# An antibody Fv against a mycobacterial antibiotic biosynthesis monooxygenase

Target sequence: MPVTVMLELRLKPDAVQAARELMHRTLQDTREFDGNLRTEVLVDDDDEAHWLIYELWDTVEHDEAYRAFRAGEGKVTELPPLLAAPPVKTRYTASDI

Starting Fv: VH: QVQLVQSGAELKKPGSSVKVSCKASGYTSTLVWFNWVKQAPGQGLEWIGRIFPEDSRAHYNQDFKDKATLTVDKSTNTAYMELSSLRSEDTAVYYCARYENPKKYDWGQGTLVTVSS VL: DIQMTQSPSTLSASVGDRVTITCKASENVYGLLSWYQQKPGKAPKLLIYGASNLFTGVPSRFSGSGSGTDFTLTISSLQPDDFATYYCGQSVRVPATFGQGTKVEVK

The predicted pose of the binder on its target:
Amino acid sequence: MPVTVMLELRLKPDAVQAARELMHRTLQDTREFDGNLRTEVLVDDDDEAHWLIYELWDTVEHDEAYRAFRAGEGKVTELPPLLAAPPVKTRYTASDI
Amino acid sequence: QVQLVQSGAELKKPGSSVKVSCKASGYTSTLVWFNWVKQAPGQGLEWIGRIFPEDSRAHYNQDFKDKATLTVDKSTNTAYMELSSLRSEDTAVYYCARYENPKKYDWGQGTLVTVSS
Amino acid sequence: DIQMTQSPSTLSASVGDRVTITCKASENVYGLLSWYQQKPGKAPKLLIYGASNLFTGVPSRFSGSGSGTDFTLTISSLQPDDFATYYCGQSVRVPATFGQGTKVEVK
């Protein structure tokens, strides 16, 4: 069953362009990772330094494999210096409402 | 169940091109990749690439980037693979497959492409 | 590219034997490892996904194990229908890759 992940990023105001460049490279790998069905960056209309990264994964196991990759070999060491707060990841399942 | 039905065998001359089709029938989602796999005579399996019906995004094995072009017709749920500048080493059975989702796993029956002068 | 190396390339066995096939990946595949069975003239058939999950309709004599880079397919008691070629495969990173195959043939 597909799952949706929202990764909230709060960037330092002067780091937005660096984050754009970093995330272009990083999310290409994400989109090619097994089970990634869609990945989009949503920018807050009222705050260009506030992003939600929307991810659609084929299964929970694919999401968990991707997280393990980013915790190890795929760690994005350039990202933490650009953040004003720790990232927040939340996983959702689509409702039939 | 989803069934993948591929177009029939092709006999081609070197330098020509071929377009193989793969039609999905039954219950199917546009959120499932069509994959293409090559198997040369007596050889193992080699992934060519995949295409996503929802938005036509394609990913390619670099070895096939200049050989294969993947397209999909979302309205007919049919994926296509075109092989260009055919050579004898392109002789193989070509499979389409949907295997990233084990609940909707399926492979087509294969299409033999033979390239000979 | 993630290279998948199977052992052995060919295995001679008798009905009733326990058969073990190994697959080594050159990089971590995070448990997203599949095993396929292929008979001559037929498309591959999925046996195991996610390293250890038995696909629907596959007999319970098939099992998979392993993590990281090292994986094993086991047939607990070989049956006549099990003489075939077996492949491991990963699609964790593009390009997806397969092992070179293991032919299980009658002794």
């Amino acid at each position: 069953m597909p799952v949706t992940v929202m990764l909230e990023l709060r960037l330092k105001p002067d780091a937005v362009q660096a984050a754009r460049e970093l995330m272009h490279r990083t999310l290409q790998d994400t989109r090619e990772f097994d089970g990634n069905l869609r990945t989009e960056v949503l920018v807050d209309d009222d705050d260009e330094a506030h992003w939600l990264i929307y991810e659609l994964w084929d299964t929970v196991e694919h999401d968990e494999a991707y997280r393990a990759f980013r915790a190890g070999e795929g760690k994005v060491t350039e990202l933490p210096p650009l953040l004003a707060a720790p990232p927040v990841k939340t996983r959702y399942t689509a409702s039939d409402i | 169940q989803v069934q993948l039905v591929q177009s029939g065998a092709e006999l081609k001359k070197p330098g020509s091109s071929v377009k193989v089709s793969c039609k999905a029938s039954g219950y199917t989602s546009t959120l499932v990749w069509f994959n293409w796999v090559k198997q040369a005579p007596g050889q193992g399996l080699e992934w060519i690439g995949r295409i996503f019906p929802e938005d036509s995004r394609a990913h390619y094995n670099q070895d096939f980037k200049d050989k294969a072009t993947l397209t999909v017709d979302k309205s007919t749920n049919t994926a296509y693979m075109e092989l260009s500048s055919l050579r004898s080493e392109d002789t193989a059975v070509y499979y389409c497959a949907r295997y990233e989702n084990p609940k909707k796993y399926d492979w087509g029956q294969g299409t033999l492409v033979t390239v000979s002068s | 590219d993630i290279q998948m190396t199977q052992s052995p390339s060919t295995l001679s066995a008798s009905v009733g034997d326990r058969v073990t096939i190994t697959c080594k990946a050159s990089e971590n595949v995070y448990g997203l490892l599949s095993w396929y069975q292929q008979k001559p003239g037929k498309a591959p058939k999925l046996l195991i996904y996610g390293a250890s999950n038995l696909f629907t309709g596959v007999p319970s004599r098939f099992s998979g194990s392993g993590s990281g880079t090292d994986f094993t397919l086991t047939i607990s008691s070989l049956q006549p229908d099990d003489f075939a070629t077996y492949y491991c495969g990963q699609s964790v990173r593009v390009p997806a890759t397969f092992g070179q195959g293991t032919k299980v043939e009658v002794k």

The target is an antibiotic biosynthesis monooxygenase from an unclassified Mycobacterium. Its site runs from helical R31 and E32 through loop residues F33 and D34 to strand residues L37 and R38. It also takes in a helix bearing H62, A65, A68 and F69, flanked by loop residues D58, T59 and E73.

Antibody residues are labelled heavy or light and numbered sequentially along each chain. All structures and outcomes here are computed predictions, and none comes from an assay.

## The heavy and light CDR3 loops

Consider heavy N101->D. Relative to the starting design, predicted affinity is lowered. The asparagine, in CDR-H3, rests against target D58. The mutant cannot be placed reliably, but repulsion between neighbouring carboxylates is a plausible cause.

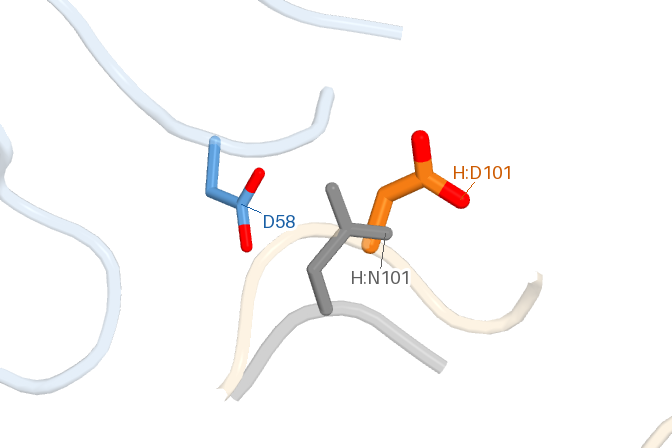
Heavy N101->D beside target D58, with the old side chain gray, the new one orange and the target blue. The close-ups each come from a single predicted structure, whose polar contacts are dashed; the text follows the consensus of the predictions, so the two can differ.

When light R93->L is introduced into the starting design, modelled binding is weakened. This CDR-L3 arginine lies against target F33 and F69, while the leucine's position is uncertain. Aromatic rings can favor a long, flat-ended cation, so hydrophobicity alone may be a poor substitute.

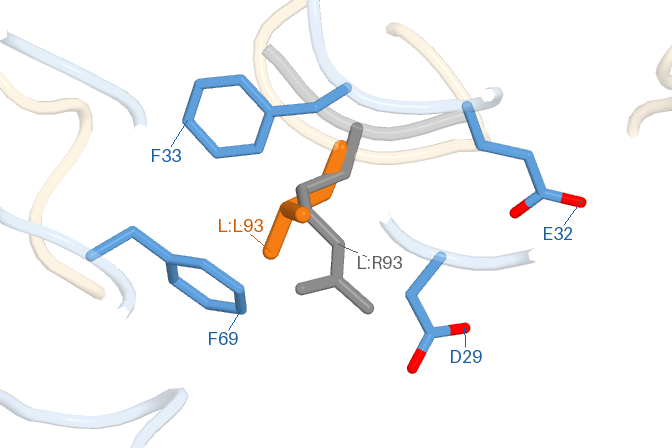
Light R93->L with target D29, E32, F33 and F69.

The mutant heavy N101->S has its predicted binding roughly preserved, and the starting design remains the current lead. Serine gives up the contact with target D58 at little apparent cost. This suggests that aspartate's problem here is its charge.

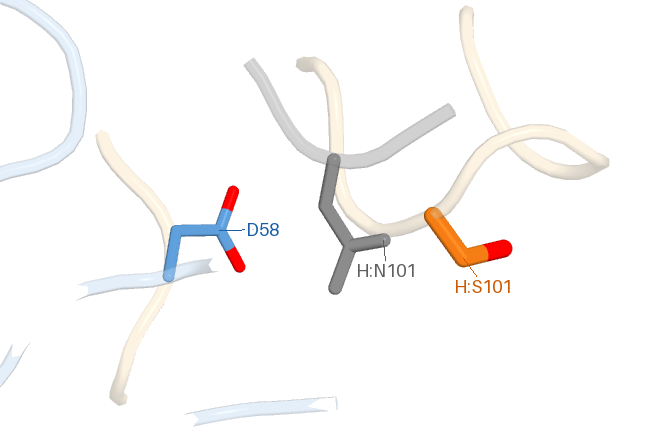
Heavy N101->S beside target D58.

If heavy Y99->R is introduced, the predicted verdict is improvement, and this becomes the current lead. The CDR-H3 tyrosine has no consistent partner on the target, whereas arginine forms a salt bridge with target D34. The gain probably comes from bringing positive charge to an acidic patch.

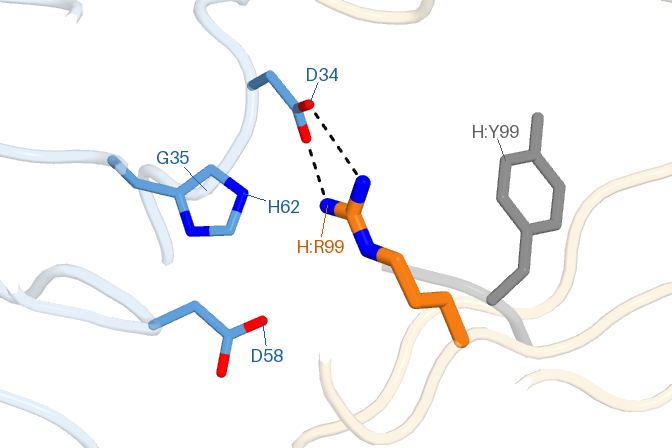
Heavy Y99->R with target D34, G35, D58 and H62.

## The light chain at the helix and the D34 loop of the target

Consider light Y30->M. Relative to the current lead, predicted affinity is sharply lowered. This CDR-L1 tyrosine covers target A65, A68 and F69 and hydrogen bonds to target E73. The mutant's contacts are unresolved, but flexible methionine has neither the broad ring nor the hydroxyl that seem to suit this surface.

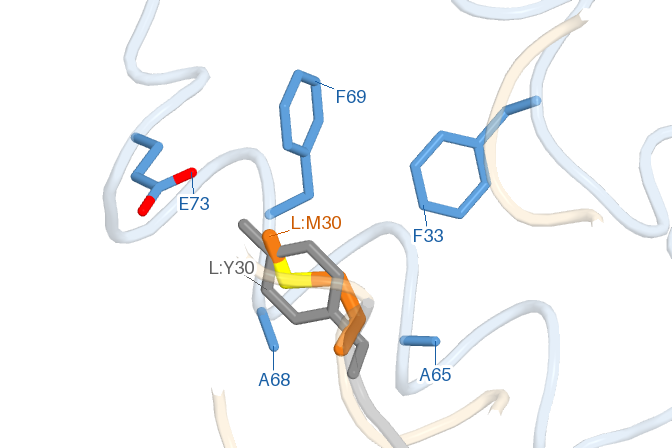
Light Y30->M with target F33, A65, A68, F69 and E73.

When light S91->E is introduced, modelled binding is weakened. The serine, in CDR-L3, hydrogen bonds to target D34. Glutamate yields no dependable model, though a longer, negative side chain would probably crowd and repel that aspartate.

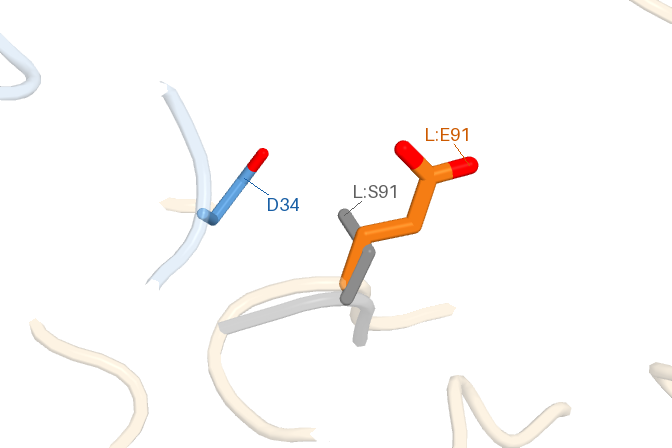
Light S91->E beside target D34.

## CDR-H2 and the loops across the interface

The mutant heavy D55->P / light Y30->S has greatly diminished predicted binding. In the current lead, heavy D55 in CDR-H2 only grazes target R38, while light Y30 spans the target helix. Losing the ring again is a likely cause, but proline could also distort CDR-H2, and the uncertain complex cannot separate the two.

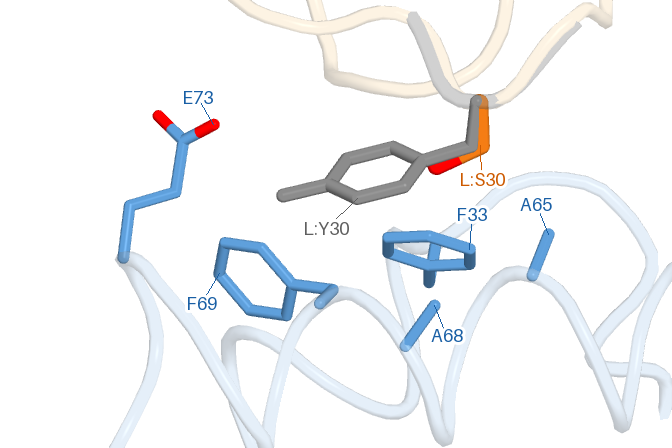
Light Y30->S, laid onto the earlier design's pose, with target F33, A65, A68, F69 and E73.

If heavy R50->N / light R93->S is introduced, the predicted verdict is severe impairment. Heavy R50 in CDR-H2 brushes target R31, E32 and F33, and light R93 meets target F33 and F69. Neither replacement can be located with confidence. Removing two long, positive side chains from an acidic site may explain the loss, though their shares are unknown.

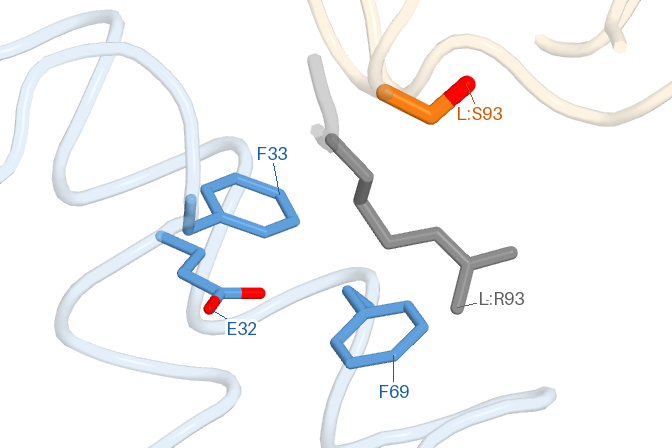
Light R93->S with target E32, F33 and F69.

Consider heavy W33->N / heavy H59->L / light N28->Y. Predicted affinity is lowered. Beforehand, heavy H59 in CDR-H2 leans on target E32, heavy W33 in CDR-H1 skims target N36 and L37, and light N28 in CDR-L1 just reaches target E73. Leucine may be a poor neighbour for glutamate, but without a trustworthy structure or single mutants the cause stays open.

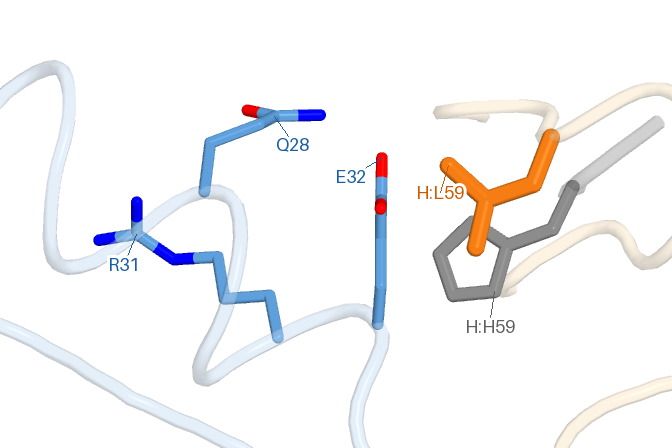
Heavy H59->L with target Q28, R31 and E32.

When heavy R57->L / light Y30->L is introduced, modelled binding is much weakened, and no clear arrangement emerges. Leucine cannot reproduce the hydrogen bond from heavy R57, in CDR-H2, to the backbone of target L37, or that from light Y30 to target E73. The result fits a preference for tyrosine on the helix, although either mutation could contribute.

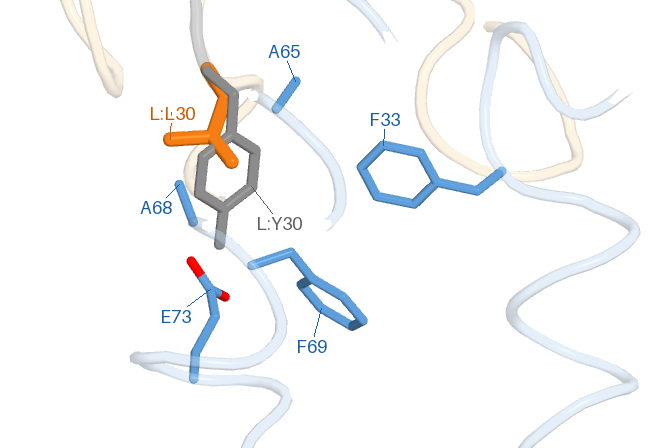
Light Y30->L, laid onto the earlier design's pose, with target F33, A65, A68, F69 and E73.

The mutant heavy E54->D / light V29->T shows enhanced predicted binding, and both mutations enter the current lead. In CDR-H2, the glutamate makes only glancing contact with target R38, whereas aspartate forms a salt bridge with it. The shorter side chain may position the same charge better. Light position 29, in CDR-L1, has no persistent target contact before or after, but an indirect contribution cannot be excluded.

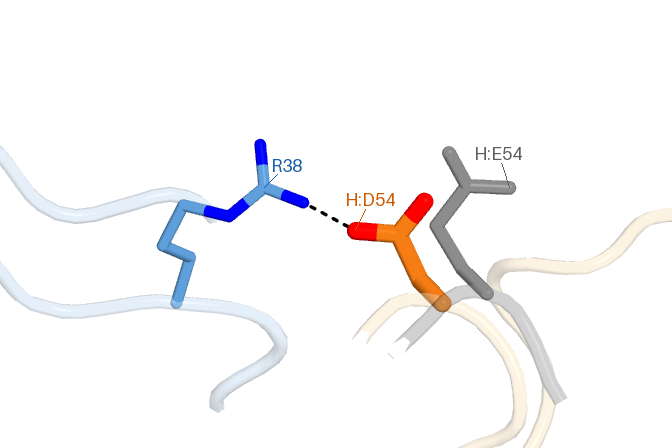
Heavy E54->D beside target R38.

If heavy R50->G is introduced, the predicted verdict is severe impairment. In the current lead, this arginine now hydrogen bonds to the backbone of target R31 and E32. The mutant's placement is unreliable, but glycine has no side chain to make those bonds and may also loosen the base of CDR-H2. Here the loss can be assigned to heavy position 50 alone.

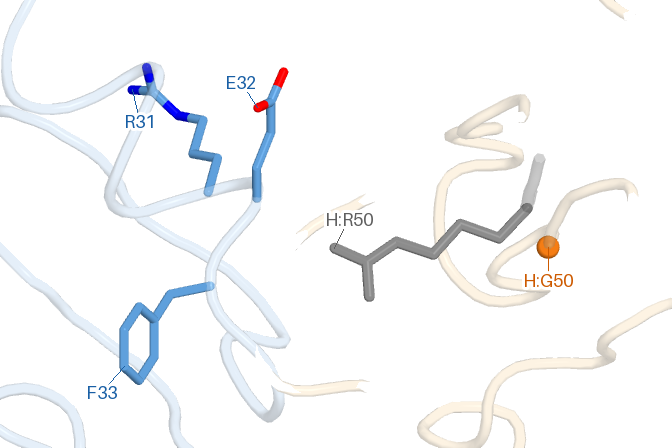
Heavy R50->G with target R31, E32 and F33.

## Around target D34 and L37

Consider heavy F52->T / light S91->N. Predicted affinity is steeply lowered, and the new contacts cannot be read. Heavy F52 in CDR-H2 makes a hydrophobic contact with target L37, which the smaller threonine would probably cover poorly. Asparagine may also fit badly where light S91 hydrogen bonds to target D34.

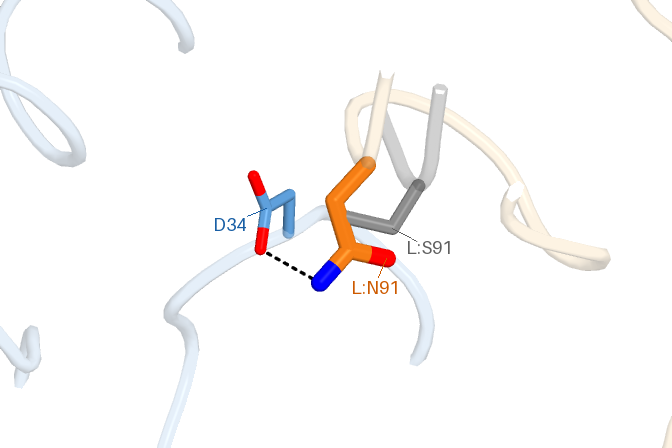
Light S91->N beside target D34.

When light S91->P is introduced, modelled binding is improved, and the mutation is kept. Proline trades the hydrogen bond to target D34 for close packing against it, so that bond appears dispensable. Its compact ring may fit where longer polar side chains do not, or may stiffen CDR-L3. The gain comes even though heavy R57 now sits near the similarly charged target R38.

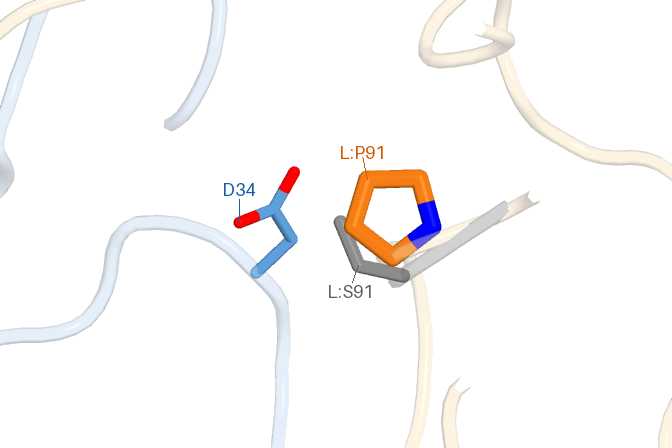
Light S91->P beside target D34.

## Around target E32 and the rim

The mutant heavy H59->Q / heavy K103->E / light E27->H shows enhanced predicted binding and becomes the current lead. Heavy Q59 keeps the contact with target E32 and gains a hydrogen bond to the backbone of target R31, while heavy R50 loses its own bond there. In CDR-L1, light H27 only brushes target E73, but it removes a negative charge from beside that glutamate, plausibly easing repulsion. Heavy position 103 in CDR-H3 has no stable target contact either way. No single mutation can be credited.

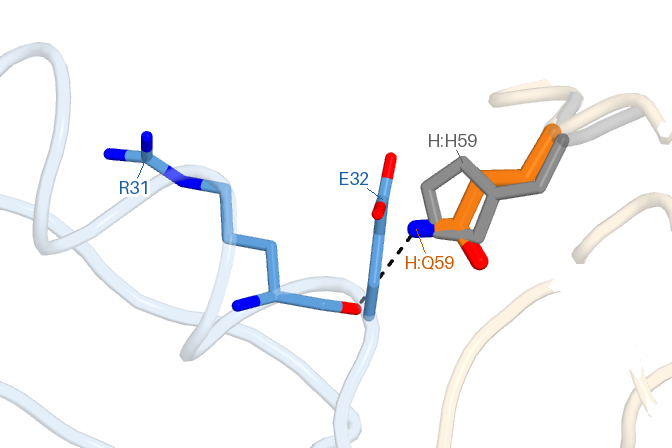
Heavy H59->Q with target R31 and E32.

If heavy P53->L / heavy Q59->H is introduced, the predicted verdict is improvement, and both are kept. The restored histidine still meets target E32 but lacks glutamine's bond to target R31, so that bond seems unnecessary. Neither residue at heavy position 53 steadily engages the target. Elsewhere, heavy R50 gains a hydrogen bond to the backbone of target E32, and heavy P102 settles against target H62. Replacing a CDR-H2 proline may let the interface adjust, but the local contacts do not explain the gain.

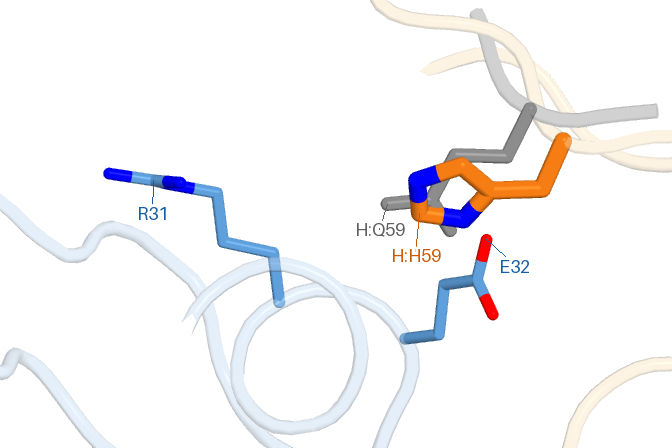
Heavy Q59->H with target R31 and E32.

## The whole interface

This last design is the best overall, with predicted binding far better than the start and a confidently modelled interface. It carries heavy P53->L / E54->D / Y99->R / K103->E and light E27->H / V29->T / S91->P.

Final Fv: VH: QVQLVQSGAELKKPGSSVKVSCKASGYTSTLVWFNWVKQAPGQGLEWIGRIFLDDSRAHYNQDFKDKATLTVDKSTNTAYMELSSLRSEDTAVYYCARRENPEKYDWGQGTLVTVSS VL: DIQMTQSPSTLSASVGDRVTITCKASHNTYGLLSWYQQKPGKAPKLLIYGASNLFTGVPSRFSGSGSGTDFTLTISSLQPDDFATYYCGQPVRVPATFGQGTKVEVK

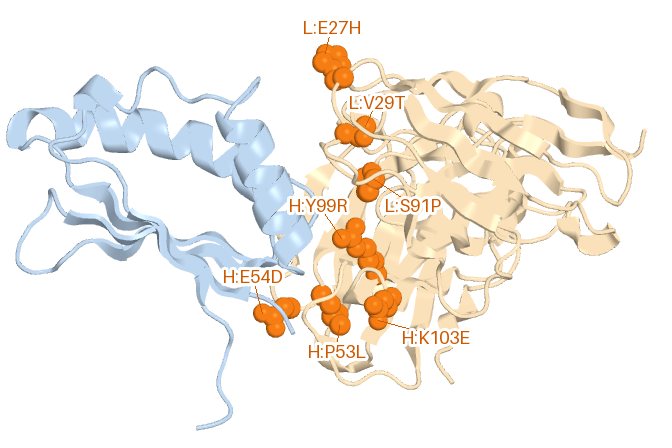
The final complex, with the target pale blue, the antibody pale orange and side chains that differ from the start as orange spheres.

The predictions favor charges matched to their local partners. Heavy R99 ends up forming salt bridges with target D34 and D58 and a hydrogen bond with target H62, while heavy D54 pairs with target R38. Arginines at heavy 50 and 57 bond to the target backbone at E32 and L37.

They also favor close packing: light Y30 across the helix with its hydroxyl at target E73, light R93 against target F33 and F69, heavy F52 on target L37, and compact light P91 at target D34. Heavy H59 and P102 and light L32, V92 and V94 complete the surface, with light V92 adding a backbone hydrogen bond to target D34.

The predictions disfavor acidic side chains beside target D34 or D58, and possibly E73. They also argue against shortening light R93 and, most strongly, against giving up the tyrosine at light 30 or the arginine at heavy 50.